A phenylalanine on a helix of the target, the (R)-specific enoyl-CoA hydratase from Pseudomonadota, lay in a nonpolar patch touched by two helices of a 73-residue minibinder.

Target sequence: MTQPAILDQIAQTTLYWEDLTPGMTYSTSSRTITEADVAAFAALTGDFNKVHVDAEYAKGTIFGQRIAHGMLVAAFMAGLTSRSIPNQFFEGSLFSVLENRLKFPKPTFIGDTIRVDIEVTEQKPTSRPDRGIVSFLRKAVNQRGEVVAEMAATCLFKRRTQGEAQ

Starting binder: MSAREVLRELFEAAEMAEFLIKMKKLDLADKYLNQIEKEFKEFIRESGDDDDDEIKKFRKFLKYLKKELKKER

Predicted complex (target, then binder):
Amino acid sequence: MTQPAILDQIAQTTLYWEDLTPGMTYSTSSRTITEADVAAFAALTGDFNKVHVDAEYAKGTIFGQRIAHGMLVAAFMAGLTSRSIPNQFFEGSLFSVLENRLKFPKPTFIGDTIRVDIEVTEQKPTSRPDRGIVSFLRKAVNQRGEVVAEMAATCLFKRRTQGEAQ
Amino acid sequence: MSAREVLRELFEAAEMAEFLIKMKKLDLADKYLNQIEKEFKEFIRESGDDDDDEIKKFRKFLKYLKKELKKER
């Protein structure tokens, strides 16, 4: 069977700042955080703090077992967001991420599964007429229904030009 | 590509059409759904299998999306 032609239509579709209205919500697929993920993140970043990599040490902490790096969870939130359905439409209009503010209300354990729940919180113009600000609140939620990370993101997106019909 | 892969891609495209409906991009969603329906009919004709559980699930989902689009218009 040939590849569906609808994928070509999707690849040609871009949505813009005007289309990201406050109150809009969506969610990502899930990802399980593995021991291999934590080990790879430690090796990539150099963050070998014992609570992440030393199982015997971690038994003596308030967590009772190894935990994932907070920054690993934040990075996985970005990756899950990049694979979300809305990203298929907005990747082409994203200028840049300006700011991420992070909170880690609860630990993430090896074996935990997270998804990201996302809300558009703000849509405002800039002094540049070709771009605007969109703010998001992203929450990583585990299999127990707990929020393990929050990311308040501020991004710049292209605005629709006069010649681009919706 | 395998029949399973084609159906999975049609399901993904239908989820994208669902998102467009939620965003009130109704003309674009209608365009997507019309193309998805055409390709699904071709898929059924080529596979010769109209009785598979996943095909029935996709048919129900497509019907649901067409109904949702009509409600939003």

That residue, F89, met binder M16, F19 and L20 on helix 1 and Y32 on helix 2. The binder also covered the target's N-terminal segment and formed a salt bridge with target D19. All complexes here were modeled, so every binding outcome is a prediction rather than a measurement. Each design was compared with the current lead, and its substitutions were carried forward only if it ranked higher.

## Design 1

F to L at position 19 and K to L at position 25 left the ranking about the same. Binder L19 lost target F89 and F90, while loop residue L25 traded the salt bridge for target L15 and M24. New nonpolar contacts may have offset the losses. The starting binder remained the current lead.

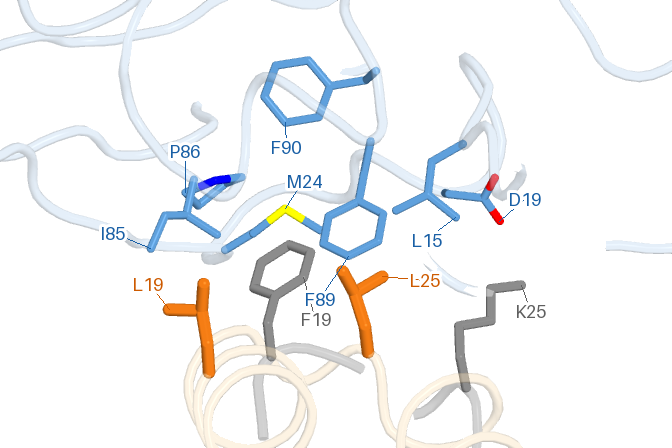
Leucine substitutions at positions 19 and 25 near target D19 and F89, with old side chains gray, new ones orange and target residues blue. Dashes in these pictures mark polar contacts in a single prediction; a bond that most other predictions lack is treated as absent in the text.

## Design 2

With E to D at position 39 and F to Y at position 43, predicted binding was far stronger. On helix 2, D39 kept the hydrogen bonds to the backbone of target A5 and I6, and Y43 still touched target M1. Aspartate may cap the start of that target helix better, but the similar contacts did not explain so large a gain. This became the current lead.

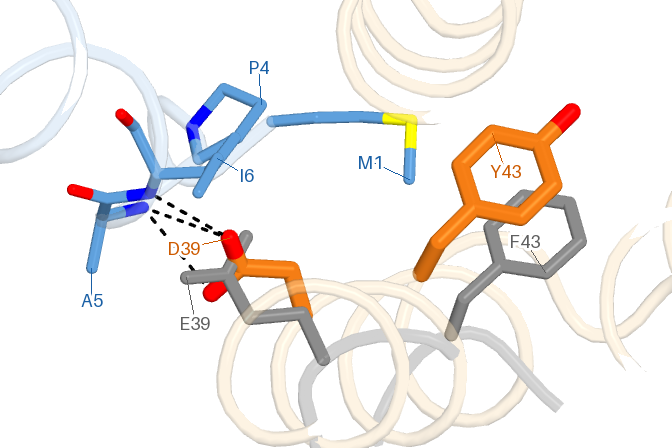
E to D at position 39 and F to Y at position 43, beside target M1, A5 and I6.

## Design 3

V to D at position 6 and E to Q at position 15 ranked far lower. In helix 1, Q15 retained target I85, but D6 nearly lost target P4, and the binder's N-terminal contacts disappeared. A charge against proline's nonpolar ring was plausibly costly.

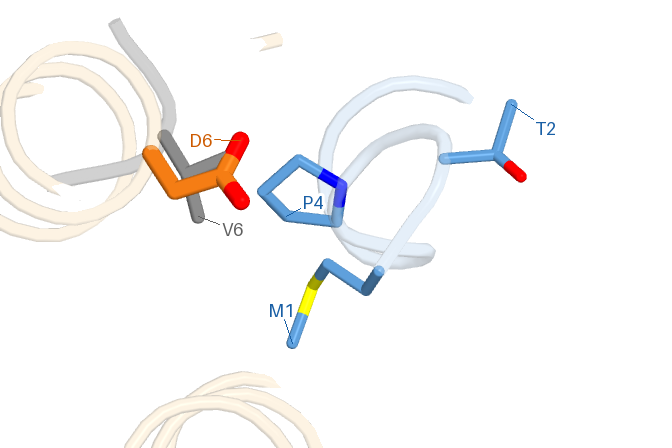
V to D at position 6, near target P4.

## Design 4

Predicted binding held about level after M to D at position 1 and Q to I at position 35. The binder's first residue lost its backbone hydrogen bond to target M1, while I35 and K31 on helix 2 gained target Q9, perhaps in compensation.

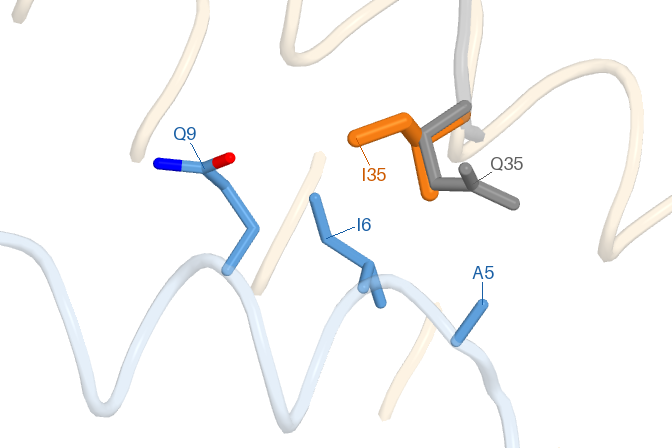
Q to I at position 35, with target A5, I6 and Q9.

## Design 5

F to E at position 19 and Q to H at position 35 were predicted to destabilize the complex. Binder E19 lost target F89 and put a charge against nonpolar I85 and P86, probably a poor match. Binder H35 exchanged target A5 for Q9.

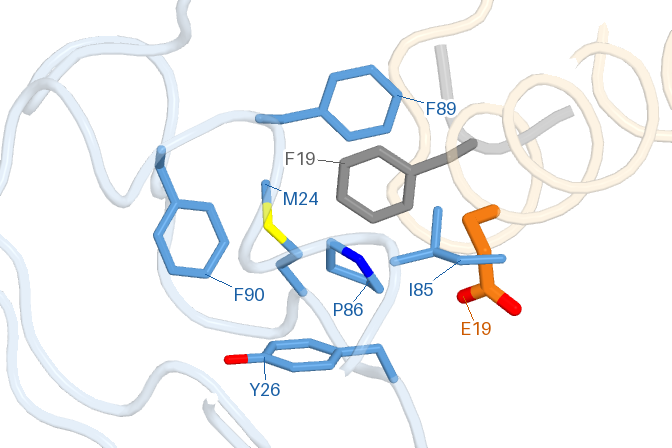
F to E at position 19, near target I85, P86 and F89.

## Design 6

M to L at position 1 and S to G at position 47 weakened predicted binding. Contacts at both positions were unchanged and offered no explanation. Glycine's flexibility may have loosened helix 2.

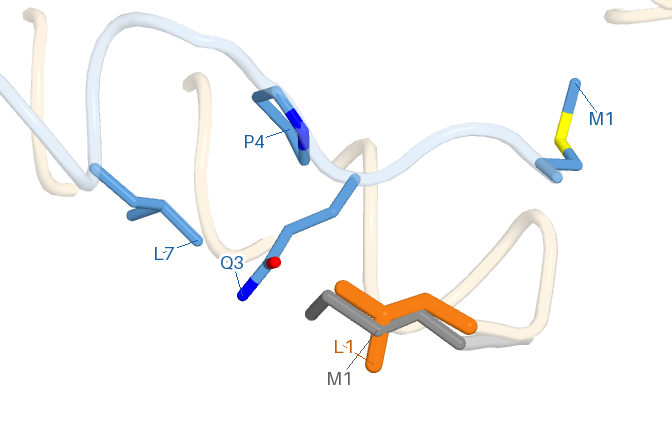
M to L at position 1, beside target M1 and Q3.

## Design 7

The design with K to E at position 25 and K to Y at position 31 ranked far lower. Binder E25 replaced the salt bridge to target D19 with a like-charge pairing. Repulsion likely outweighed the closer contact between binder Y31 and target Q9.

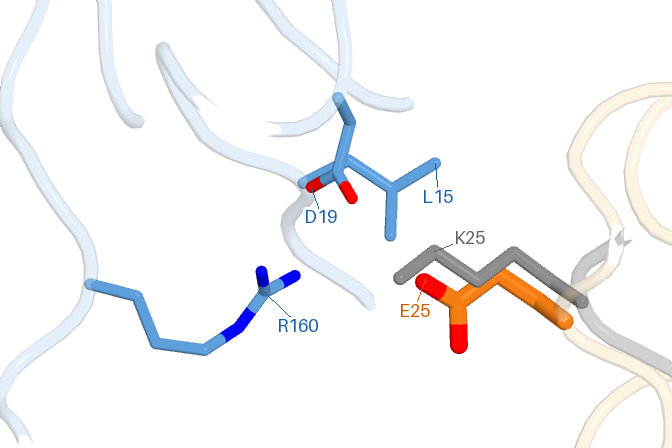
K to E at position 25, near target D19 and R160.

## Design 8

L to V at position 20 and K to L at position 25 made predicted binding much weaker. Binder V20 still touched target F89, and binder L25 gave up the salt bridge for target L15. Because L25 had been tolerated in design 1, suspicion fell on valine, which is shorter and less suited to helices, though neither substitution was tested alone.

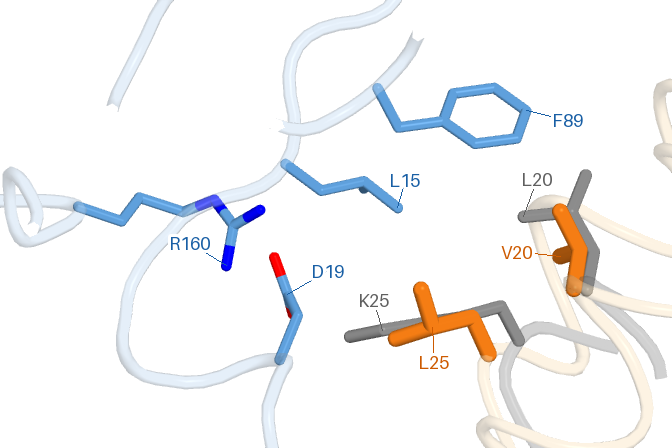
L to V at position 20 and K to L at position 25, near target F89 and D19.

## Design 9

E to I at position 9 and Y to F at position 32 were predicted to stabilize the complex. Binder I9, on helix 1, kept target L7 and added P4. Binder F32 lost the hydrogen bond to target T13 but still lay against it and I6, Q9, I10 and F89. Either substitution may have better matched this largely nonpolar surface. The design became the current lead.

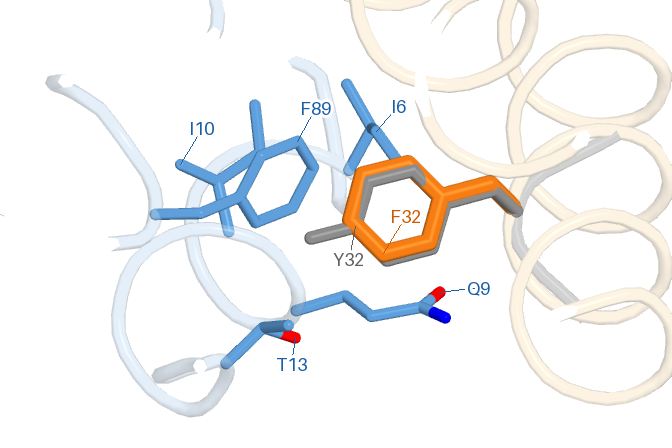
Y to F at position 32, among target I6, I10, T13 and F89.

## Design 10

M to H at position 16 and M to N at position 23 ranked lower. Both helix 1 residues gained hydrogen bonds, to target Q88 and the T25 backbone respectively. However, binder N23 lost target L15 and D19, and binder K25 lost its salt bridge. The new bonds apparently did not repay those losses.

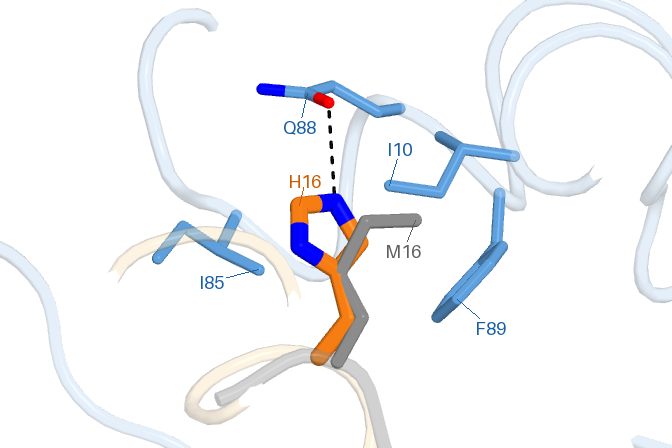
M to H at position 16, beside target Q88 and F89.

## Design 11

Predicted binding was weaker with E to M at position 15 and K to F at position 25. Binder M15 only grazed target I85. Binder F25 rested on target L15 and D19, where an uncharged ring could not supply the former salt bridge.

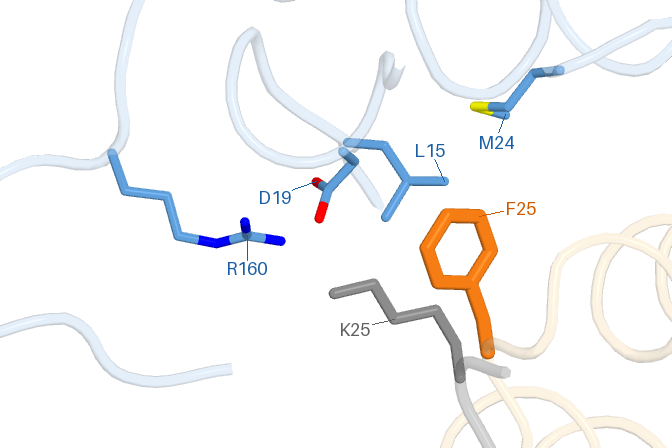
K to F at position 25, near target L15 and D19.

## Design 12

F to V at position 19 and I to V at position 36 ranked much lower. Binder V36 retained target I6, but binder V19 lost target M24, F89 and F90. Valine was probably too short to span the patch that the ring had covered.

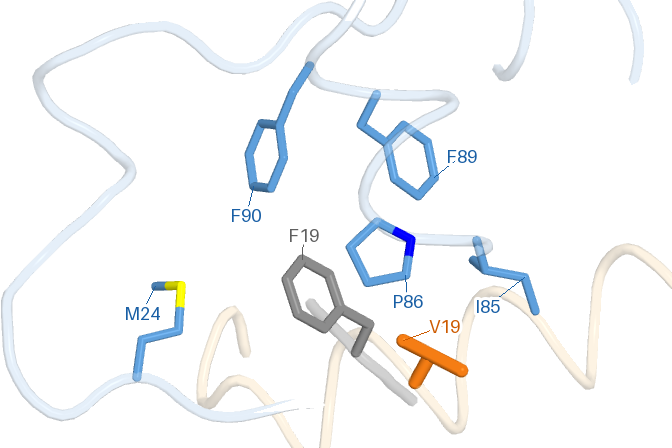
F to V at position 19, with target M24, F89 and F90.

## Design 13

M to H at position 16 and F to I at position 19 were predicted to destabilize the complex greatly. Binder H16 again hydrogen-bonded to target Q88, while binder I19 reached only target I85 and P86. Added polarity and reduced coverage around target F89 may both have contributed.

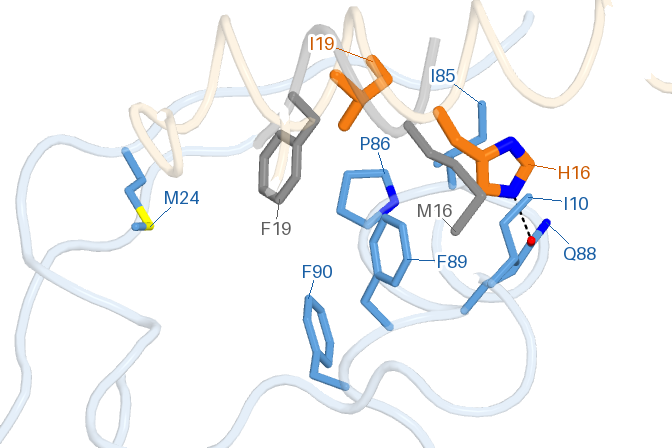
M to H at position 16 and F to I at position 19, near target Q88 and F89.

## Design 14

A to Y at position 3 and M to F at position 23 gave weaker predicted binding. Binder Y3 settled against target M1, and binder F23 gained target F90 but lost L15 and D19. A rigid ring may have fitted there less well than flexible methionine.

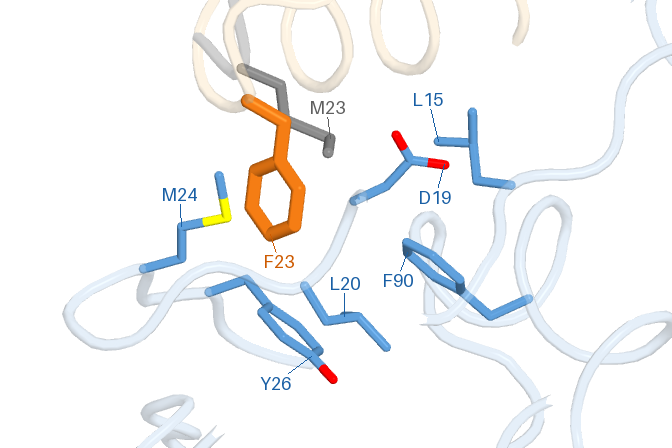
M to F at position 23, among target L15, M24 and F90.

## Design 15

After A to F at position 3 and L to R at position 28, the design ranked far lower. Binder F3 met target M1, but binder E46 lost its hydrogen bonds to target T2. On helix 2, L28 had rested on target T13 and Q166, whereas R28 only skimmed target T13 to L15. Either N-terminal crowding or lost leucine packing could have been responsible.

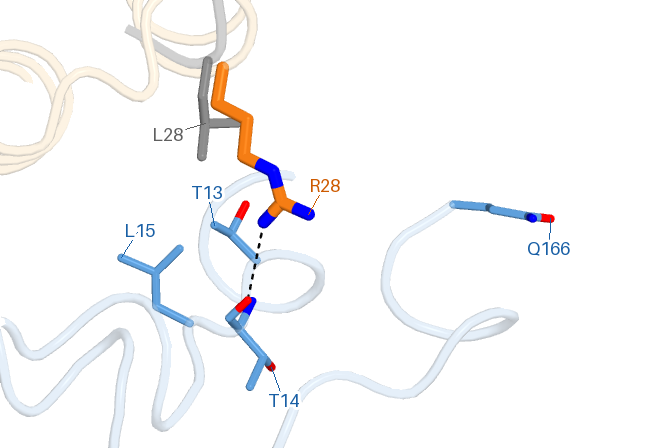
L to R at position 28, near target T13 and Q166.

## Design 16

L to F at position 20 and K to F at position 25 weakened predicted binding. Binder F20 kept target F89, but neighboring binder F19 lost target M24, F89 and F90, suggesting that the rings competed for space. Binder F25 again removed the salt bridge.

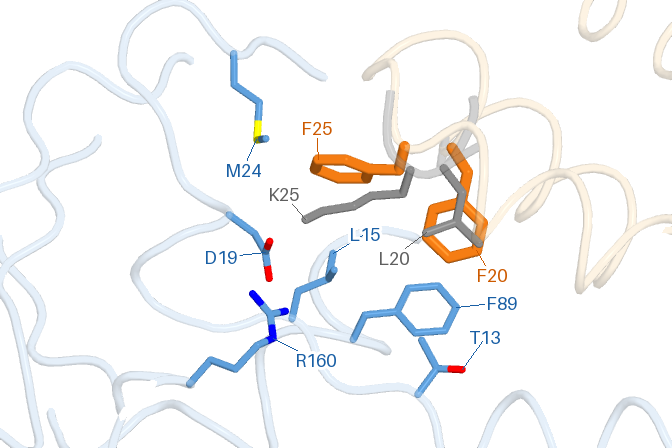
Phenylalanine substitutions at positions 20 and 25, near target F89 and D19.

## What the target favored

Design 9 was the best overall. Carrying I9, F32, D39 and Y43, it ranked far higher than the starting binder, and its interface was predicted with confidence.

Final binder: MSAREVLRILFEAAEMAEFLIKMKKLDLADKFLNQIEKDFKEYIRESGDDDDDEIKKFRKFLKYLKKELKKER

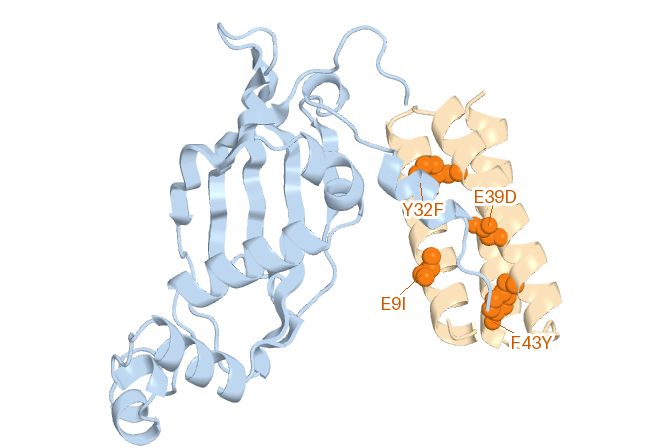
The final complex, with the target pale blue, the binder pale orange and side chains that differ from the start as orange spheres.

Because substitutions came in pairs, preferences at single positions remain inferences. The predictions favored a nonpolar cluster around target F89: binder M16, L20, F32 and F19, the last with leucine as its only tolerated replacement. Along the target's N-terminal segment, they favored nonpolar binder residues at 6 and 9, a short hydrogen-bond acceptor at 39 and tyrosine at 43. Around target T13 to M24, they favored binder leucine at 28, flexible methionine at 23 and lysine at 25 to pair with target D19.

The lower-ranked designs suggested what to avoid in the binder: acidic residues at 6, 19 or 25, polar replacements at 16 or 23, beta-branched residues at 19 or 20, new rings at 3, 20, 23 or 25, arginine at 28 and glycine at 47.